The starting design is a nanobody that sits against a mostly helical face of a TBC domain containing protein from Apicomplexa.

Target: MFCLQDHFTFGQPGIQRSVMKLTDIVKRVDEPLYVHLSTQGVDFLQMSFRWMNCLLMREFPLRCIIRLWDTYIAEHAEGFSSFHVYVCAVFLVFWSQQLKQMNFQQLMIFIQNFPTADWTEQEMETLLAEA

Starting nanobody: QVQLVESGGGLVQAGGSLRLSCAASGSLSSFDTVGWYRQAPGKQRELVAVITRYGSTFYADSVEGRSTISSDNAKNTVYLQLSSLKPEDTAVYYCNAVYRDSGSILRQTSYWGQGTQVTVSS

In silico complex, binder last:
Amino acid sequence: MFCLQDHFTFGQPGIQRSVMKLTDIVKRVDEPLYVHLSTQGVDFLQMSFRWMNCLLMREFPLRCIIRLWDTYIAEHAEGFSSFHVYVCAVFLVFWSQQLKQMNFQQLMIFIQNFPTADWTEQEMETLLAEA
Amino acid sequence: QVQLVESGGGLVQAGGSLRLSCAASGSLSSFDTVGWYRQAPGKQRELVAVITRYGSTFYADSVEGRSTISSDNAKNTVYLQLSSLKPEDTAVYYCNAVYRDSGSILRQTSYWGQGTQVTVSS
């Protein structure tokens, strides 16, 4: 699986629609986190672009990606893209208590380096169950 | 009803080392993450380091290479080892633990200790 993040642009309508849906979901399920991110000046497109382009492939160890993609393959094609947005939302909310303690600089660094290196399939299954 | 107690702070000369401890009143393994934060006078609280219950770690750029966060589940304690201390590291250091109620990602509770003062003299 190859990630082409260097060549994607902000003008892609499907990505913009997915990011808008992500924003709405986060606001609905964890409004304090949404308010904090907004107050710190975090742009949801900038934050989530890699997650949408690479289907979270850069965020987890390989064992977790295999489990995630097995679920994506089992979904109906129309449900797959919608399900992915919910997975991204739950993944972000997973870190809500830590994120709410960070300023913009720390937020952008932490969000790009979530500490998931030791995650197993069990942690991924918990994430998928909440989505 | 979880209590976190920080210890190990104090006065130290620049270039020195300290080990901070965060002791939990309950089982440490029940928390998803434990983190260390610090707040210098007149500044916002900032992240120092985080460790997950699975051992993954994150360090702020300001302490990268000079700090190690670790846990000892038998003692219900998380440690922050700081070395090569600088006057800029002077702050109150707080321990934070995050618990997910009923295992739900959407229901999280955060617990804080009272803080321990670290003062680094030149």
């Amino acid at each position: 699986m190859f990630c082409l993040q260097d060549h994607f642009t902000f003008g892609q309508p499907g990505i913009q629609r997915s990011v808008m849906k992500l924003t709405d979901i986060v606001k609905r399920v964890d409004e304090p986190l949404y308010v904090h991110l907004s107050t710190q000046g975090v742009d949801f497109l900038q934050m989530s672009f890699r997650w949408m382009n690479c289907l979270l492939m850069r965020e987890f160890p390989l064992r977790c990606i295999i489990r995630l993609w097995d679920t994506y393959i089992a979904e109906h094609a129309e449900g797959f893209s919608s399900f992915h947005v919910y997975v991204c939302a739950v993944f972000l909310v997973f870190w809500s208590q830590q994120l709410k303690q960070m300023n913009f600089q720390q937020l952008m660094i932490f969000i790009q380096n979530f500490p998931t290196a030791d995650w197993t399939e069990q942690e991924m299954e918990t994430l998928l169950a909440e989505a | 009803q979880v209590q976190l107690v920080e210890s190990g702070g104090g006065l130290v000369q620049a270039g020195g080392s300290l080990r901070l401890s965060c002791a939990a009143s309950g089982s440490l393994s029940s928390f998803d993450t434990v983190g260390w934060y610090r707040q210098a006078p007149g500044k916002q609280r900032e992240l120092v380091a985080v460790i997950t219950r699975y051992g993954s770690t994150f360090y702020a750029d300001s302490v990268e290479g000079r700090s190690t966060i670790s846990s000892d589940n038998a003692k219900n304690t998380v440690y922050l080892q700081l070395s090569s201390l600088k006057p800029e590291d002077t702050a109150v250091y707080y321990c934070n633990a995050v618990y997910r109620d009923s295992g739900s990602i959407l229901r999280q509770t955060s617990y804080w200790g009272q803080g321990t003062q670290v003062t680094v003299s030149s």

Numbering is sequential along each chain, not by an antibody scheme. Nothing here is measured in a lab: every structure is predicted, and every effect is called from the computed interface.

The binder's CDR3 lays I105 against target V90, V93, F94, T126, L127 and E130, while binder R100 leans on that same F94. In CDR2, F58 covers target I109, F110, N113 and P115, and Y54 hydrogen-bonds to target E123. Binder T33, Y37, V98, S110 and W112 meet the target's glutamine stretch of Q97, Q98 and Q101. All substitutions are in the binder, and each mutant is built on and compared with the incumbent, the best design so far.

V98->L with I105->L is strongly disfavored by the calculation. V98 originally rests against target Q97, and I105 on the hydrophobic patch around target F94. Leucine keeps both positions greasy but changes their branching, so shape may matter. The mutant cannot be placed reliably, however, and neither substitution can be singled out.

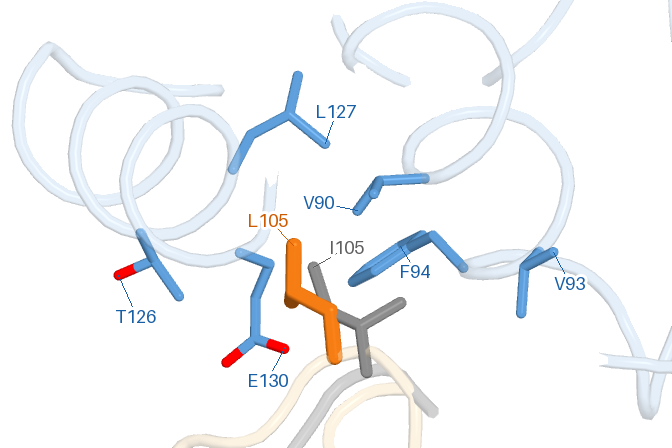
I105->L beside target V90, V93, F94 and L127, with the old side chain gray, the new one orange and target residues blue. Dashes in these pictures mark polar contacts in a single prediction; some don't hold up in repeat predictions, and the text doesn't count them.

G55->R with F58->I underperforms in silico. G55 only grazes target D118, whereas F58 spreads over target I109 and F110. No dependable binding geometry emerges, so lost ring coverage and a loop strained by replacing glycine are only guesses.

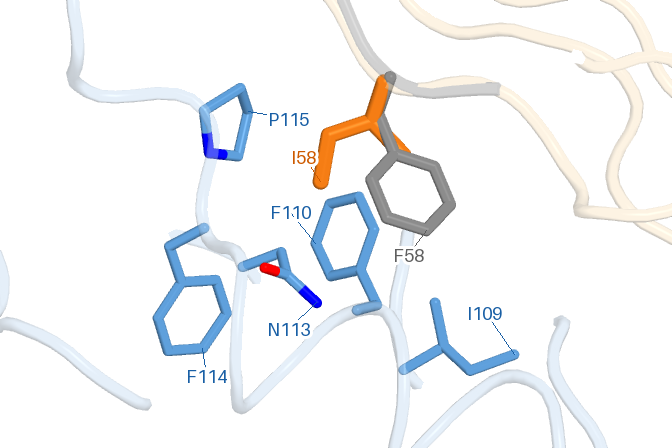
F58->I with target I109, F110, N113, F114 and P115.

F31->L with Y54->R outperforms the start in silico and becomes the incumbent. CDR1 position 31 has no lasting target contact either way. R54 turns the tyrosine's hydrogen bond with target E123 into a salt bridge, lies against target D118, and hydrogen-bonds to target T120 and Q122. Binder F58 loses target P115. A positive charge at this acidic spot is the likelier explanation, though L31 may contribute.

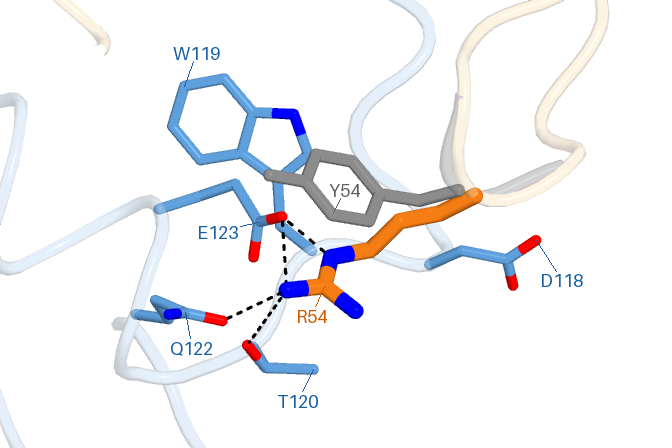
Y54->R among target D118, T120, Q122 and E123.

S102->G leaves the prediction essentially unchanged and is not kept. Neither residue at this CDR3 position steadily engages the target, so the hydroxyl seems dispensable.

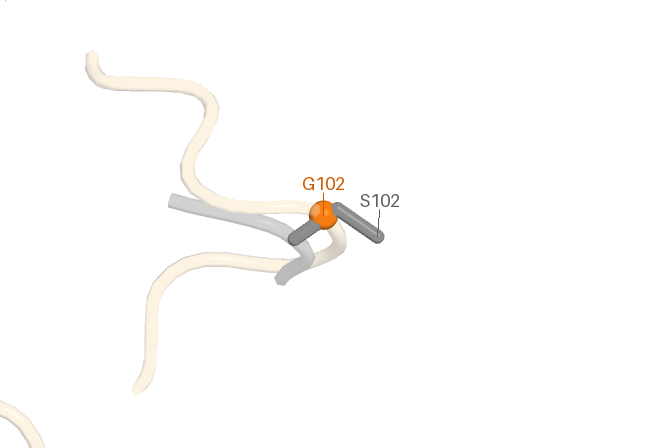
S102->G, with no target residue near enough to draw.

The calculation strongly disfavors F58->Y with I105->R. The original side chains cover the patches around target F110 and F94, respectively. A hydroxyl and a charge could be costly to bury there, even with target E130 nearby, but the mutant has no trustworthy placement to confirm this.

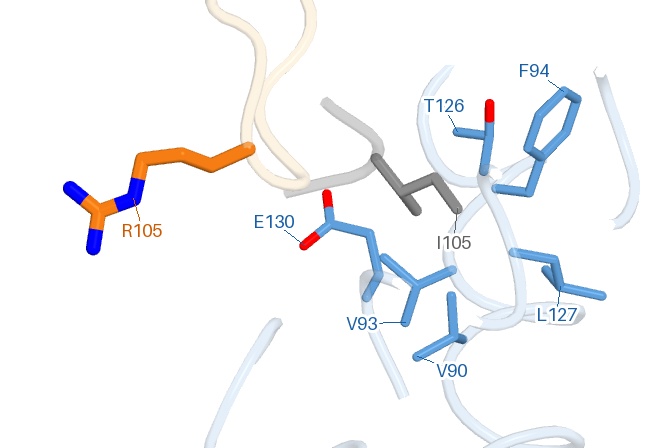
I105->R laid onto the earlier design's pose, near target V93, F94, L127 and E130.

S30->G is favored by the calculation and joins the incumbent. Neither residue holds a target contact. Elsewhere, binder L106 gains target V90, I105 leaves target V90 and V93, and R54 loses its hydrogen bond to target T120. These shifts do not explain the gain; glycine may simply let CDR1 relax.

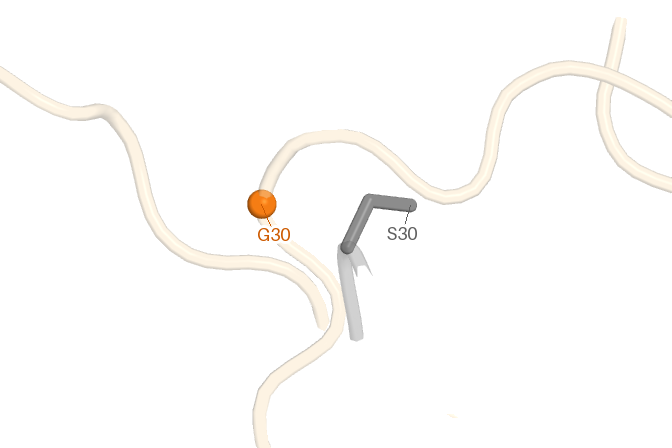
S30->G, with no target residue within drawing range.

G30->S with S104->T underperforms in silico. Position 30 stays off the target, and threonine preserves serine's hydrogen bond from position 104 to target E130. The surrounding contacts largely revert, so undoing the glycine gain is the simplest reading.

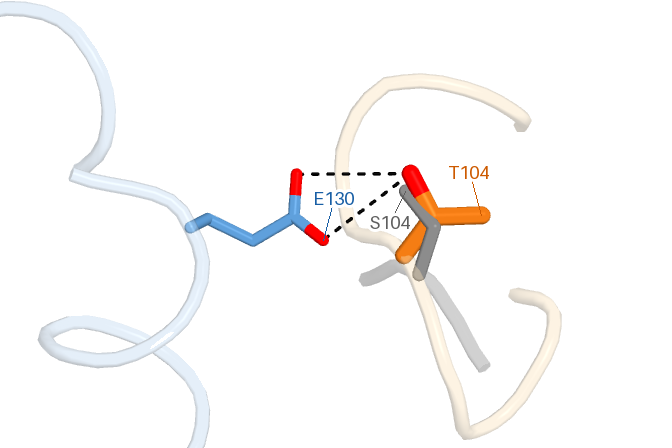
S104->T next to target E130.

Pairing R54->G with S104->T is disfavored by the calculation. T104 again keeps the bond to target E130, but G54 merely brushes target D118, giving up the salt bridge to target E123 and the hydrogen bond to target Q122. Losing the arginine probably accounts for the drop.

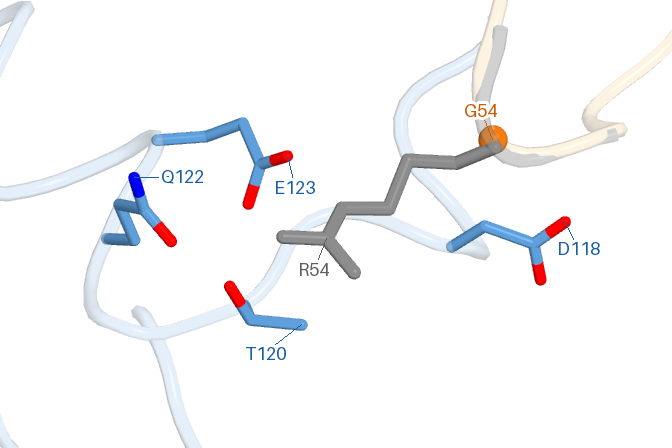
R54->G with target D118, T120, Q122 and E123.

T52->F with R100->N underperforms the incumbent in silico. F52 extends threonine's contact with target P115 to W95, Q98 and F110, but binder S56 loses backbone-mediated hydrogen bonds with target D118. The shorter N100 also abandons arginine's packing and hydrogen bond with target F94. Crowding in CDR2 or the uncovered aromatic ring could be responsible.

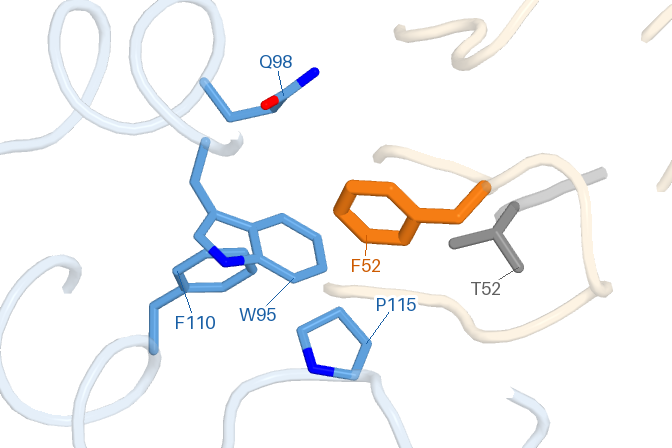
T52->F among target W95, Q98, F110 and P115.

D101->G comes out level, so the incumbent stands. This CDR3 position has no persistent target contact before or after, which fits its indifference to losing a charge.

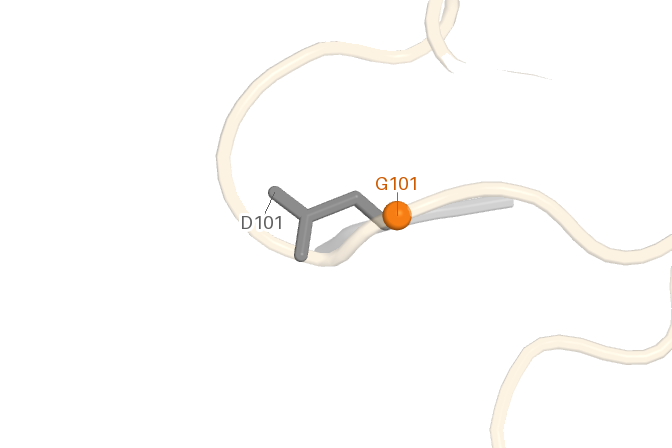
D101->G, with no target residue close enough to show.

The calculation disfavors T52->S with T109->D. Without threonine's methyl, position 52 no longer reaches target P115. Position 109 remains off the interface, although its new charge could act indirectly. An added hydrogen bond from binder S110 to target Q97 does not compensate.

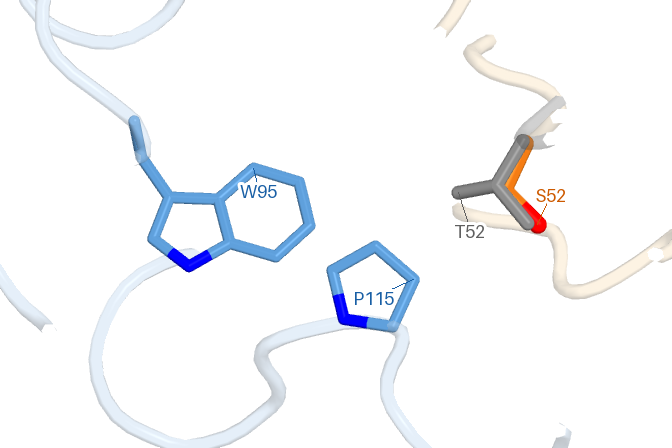
T52->S beside target W95 and P115.

F58->W with L106->V underperforms by a wide margin in silico. Tryptophan retains target F110 but loses I109 and N113, suggesting that the larger ring fits poorly. Meanwhile, L106's packing against target V90, V93 and E130 gives way to glancing contacts from the shorter valine. Both hydrophobic patches lose coverage at once.

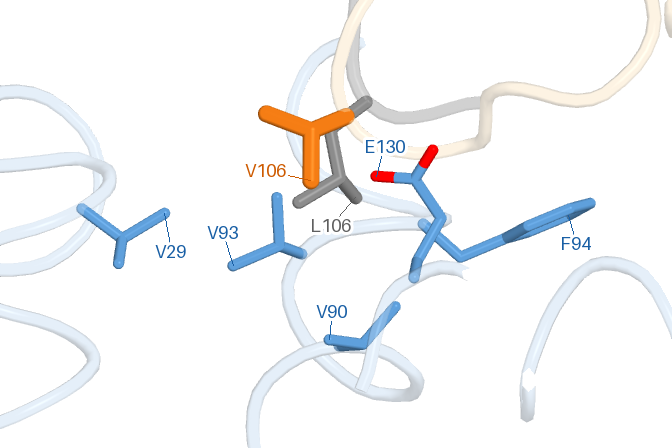
L106->V with target V29, V90, V93, F94 and E130.

S56->N with I105->S is heavily disfavored by the calculation. N56 still hydrogen-bonds to the target loop around D118 and adds contact with its A117. S105 keeps target F94 and E130 but loses T126 and L127. Shrinking a hydrophobic anchor to a small polar residue is the more plausible cause.

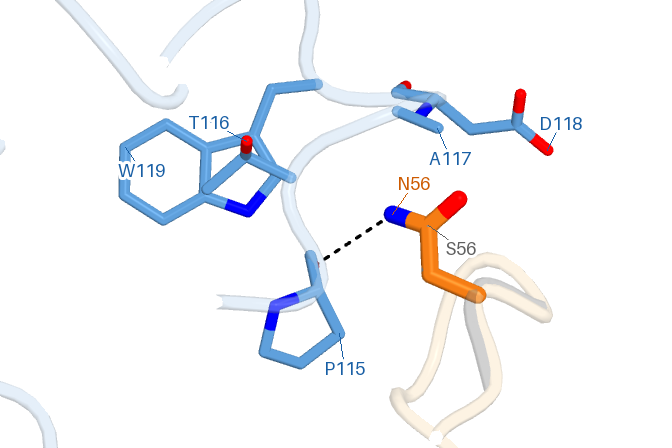
S56->N along the target loop from P115 to W119.

R100->F with S110->L outperforms in silico, and both substitutions enter the incumbent. F100 gives up arginine's hydrogen bond to the backbone of target F94 but stays against that residue, now as an aromatic partner. L110 offers target Q97 more nonpolar surface than serine does. Binder T33 gains target W95, V50 gains target F110, and Y37 hydrogen-bonds to target Q98, while binder L106 loses its packing. The whole face may seat better, though the credit cannot be divided.

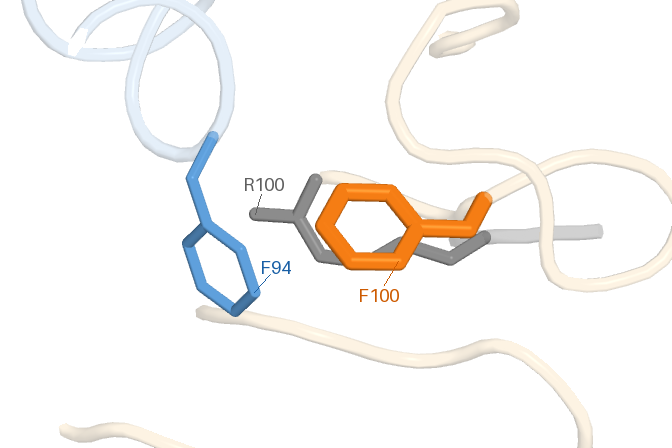
R100->F next to target F94.

R53->S with T109->S makes no appreciable computed difference and is dropped. R53 only skims target E123, and serine loses even that, while position 109 stays clear of the target. An arginine merely near the acidic spot apparently adds little.

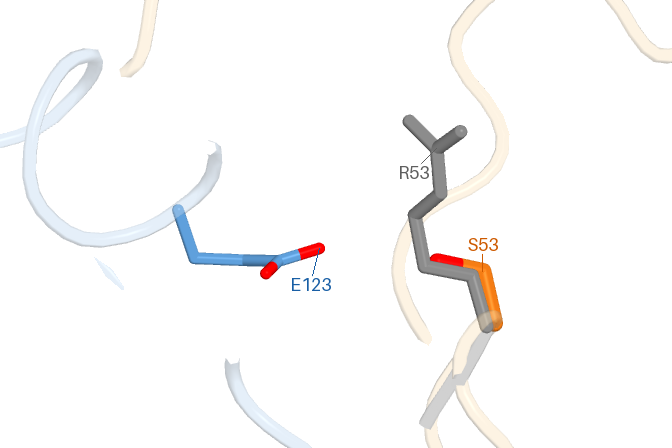
R53->S near target E123.

G35->D underperforms in silico. Glycine hardly reaches target Q98, whereas aspartate presses against it and forms a hydrogen bond. However, binder Y37 loses its own bond to that glutamine, and T33 and V50 lose target W95 and F110, respectively. The added side chain seems to disturb a better arrangement, despite some new CDR3 contacts.

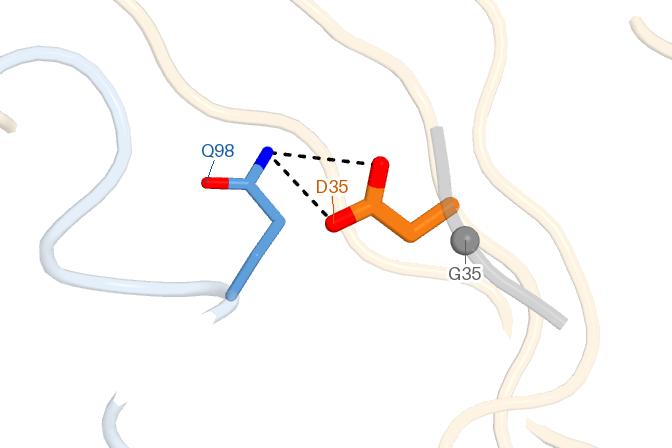
G35->D beside target Q98.

Y99->F with S104->T roughly ties the incumbent in silico and is not adopted. Position 99 has no stable target contact with either ring. T104 turns a faint contact with target E130 into a hydrogen bond, but binder I105 slips from target V93, T126 and L127, so gains and losses may cancel.

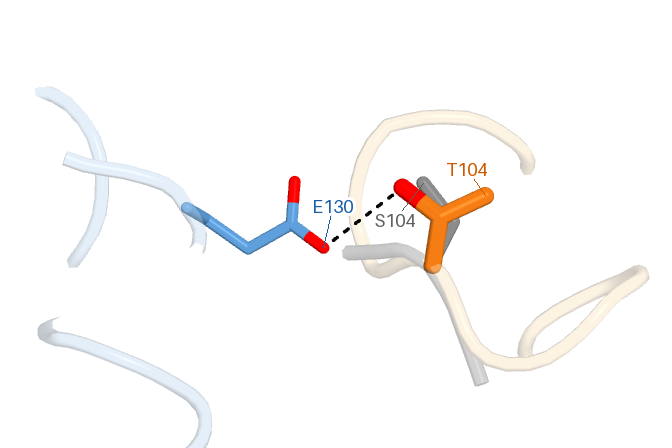
S104->T with target E130.

The best design overall carries S30->G, F31->L, Y54->R, R100->F and S110->L. It far outperforms the start in silico, though its predicted interface is only moderately confident.

Final nanobody: QVQLVESGGGLVQAGGSLRLSCAASGSLSGLDTVGWYRQAPGKQRELVAVITRRGSTFYADSVEGRSTISSDNAKNTVYLQLSSLKPEDTAVYYCNAVYFDSGSILRQTLYWGQGTQVTVSS

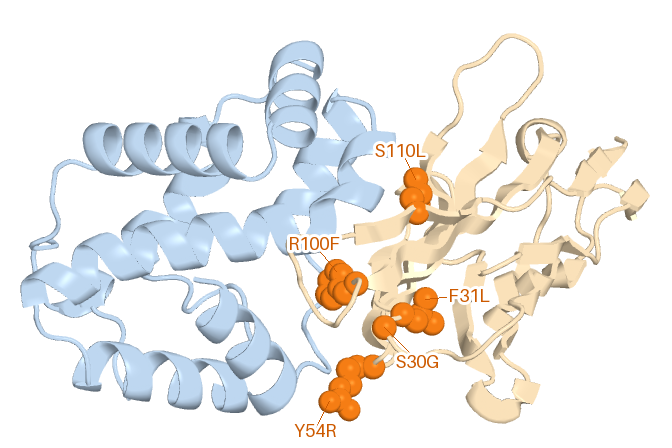
The whole final complex, with the target pale blue, the binder pale orange and side chains that differ from the start as orange spheres.

For this target, the predictions favor keeping two hydrophobic anchors: binder I105 on the patch around target F94 and L127, and binder F58 over target I109 and F110. Every mutant altering either does worse, even with similar side chains, though each carries a second substitution. They also favor arginine at binder 54 facing target E123 and, as a pair, aromatic F100 against target F94 with aliphatic L110 against target Q97.

Around these, the preferred binder has glycine at 30, a compact threonine at 52 against target P115, and S56 and Q108 hydrogen-bonding to the target backbone. Glycine at 35 appears to leave room for binder Y37 to meet target Q98. The predictions argue against making the anchors polar, reshaping them, or adding a local contact at the expense of neighboring ones.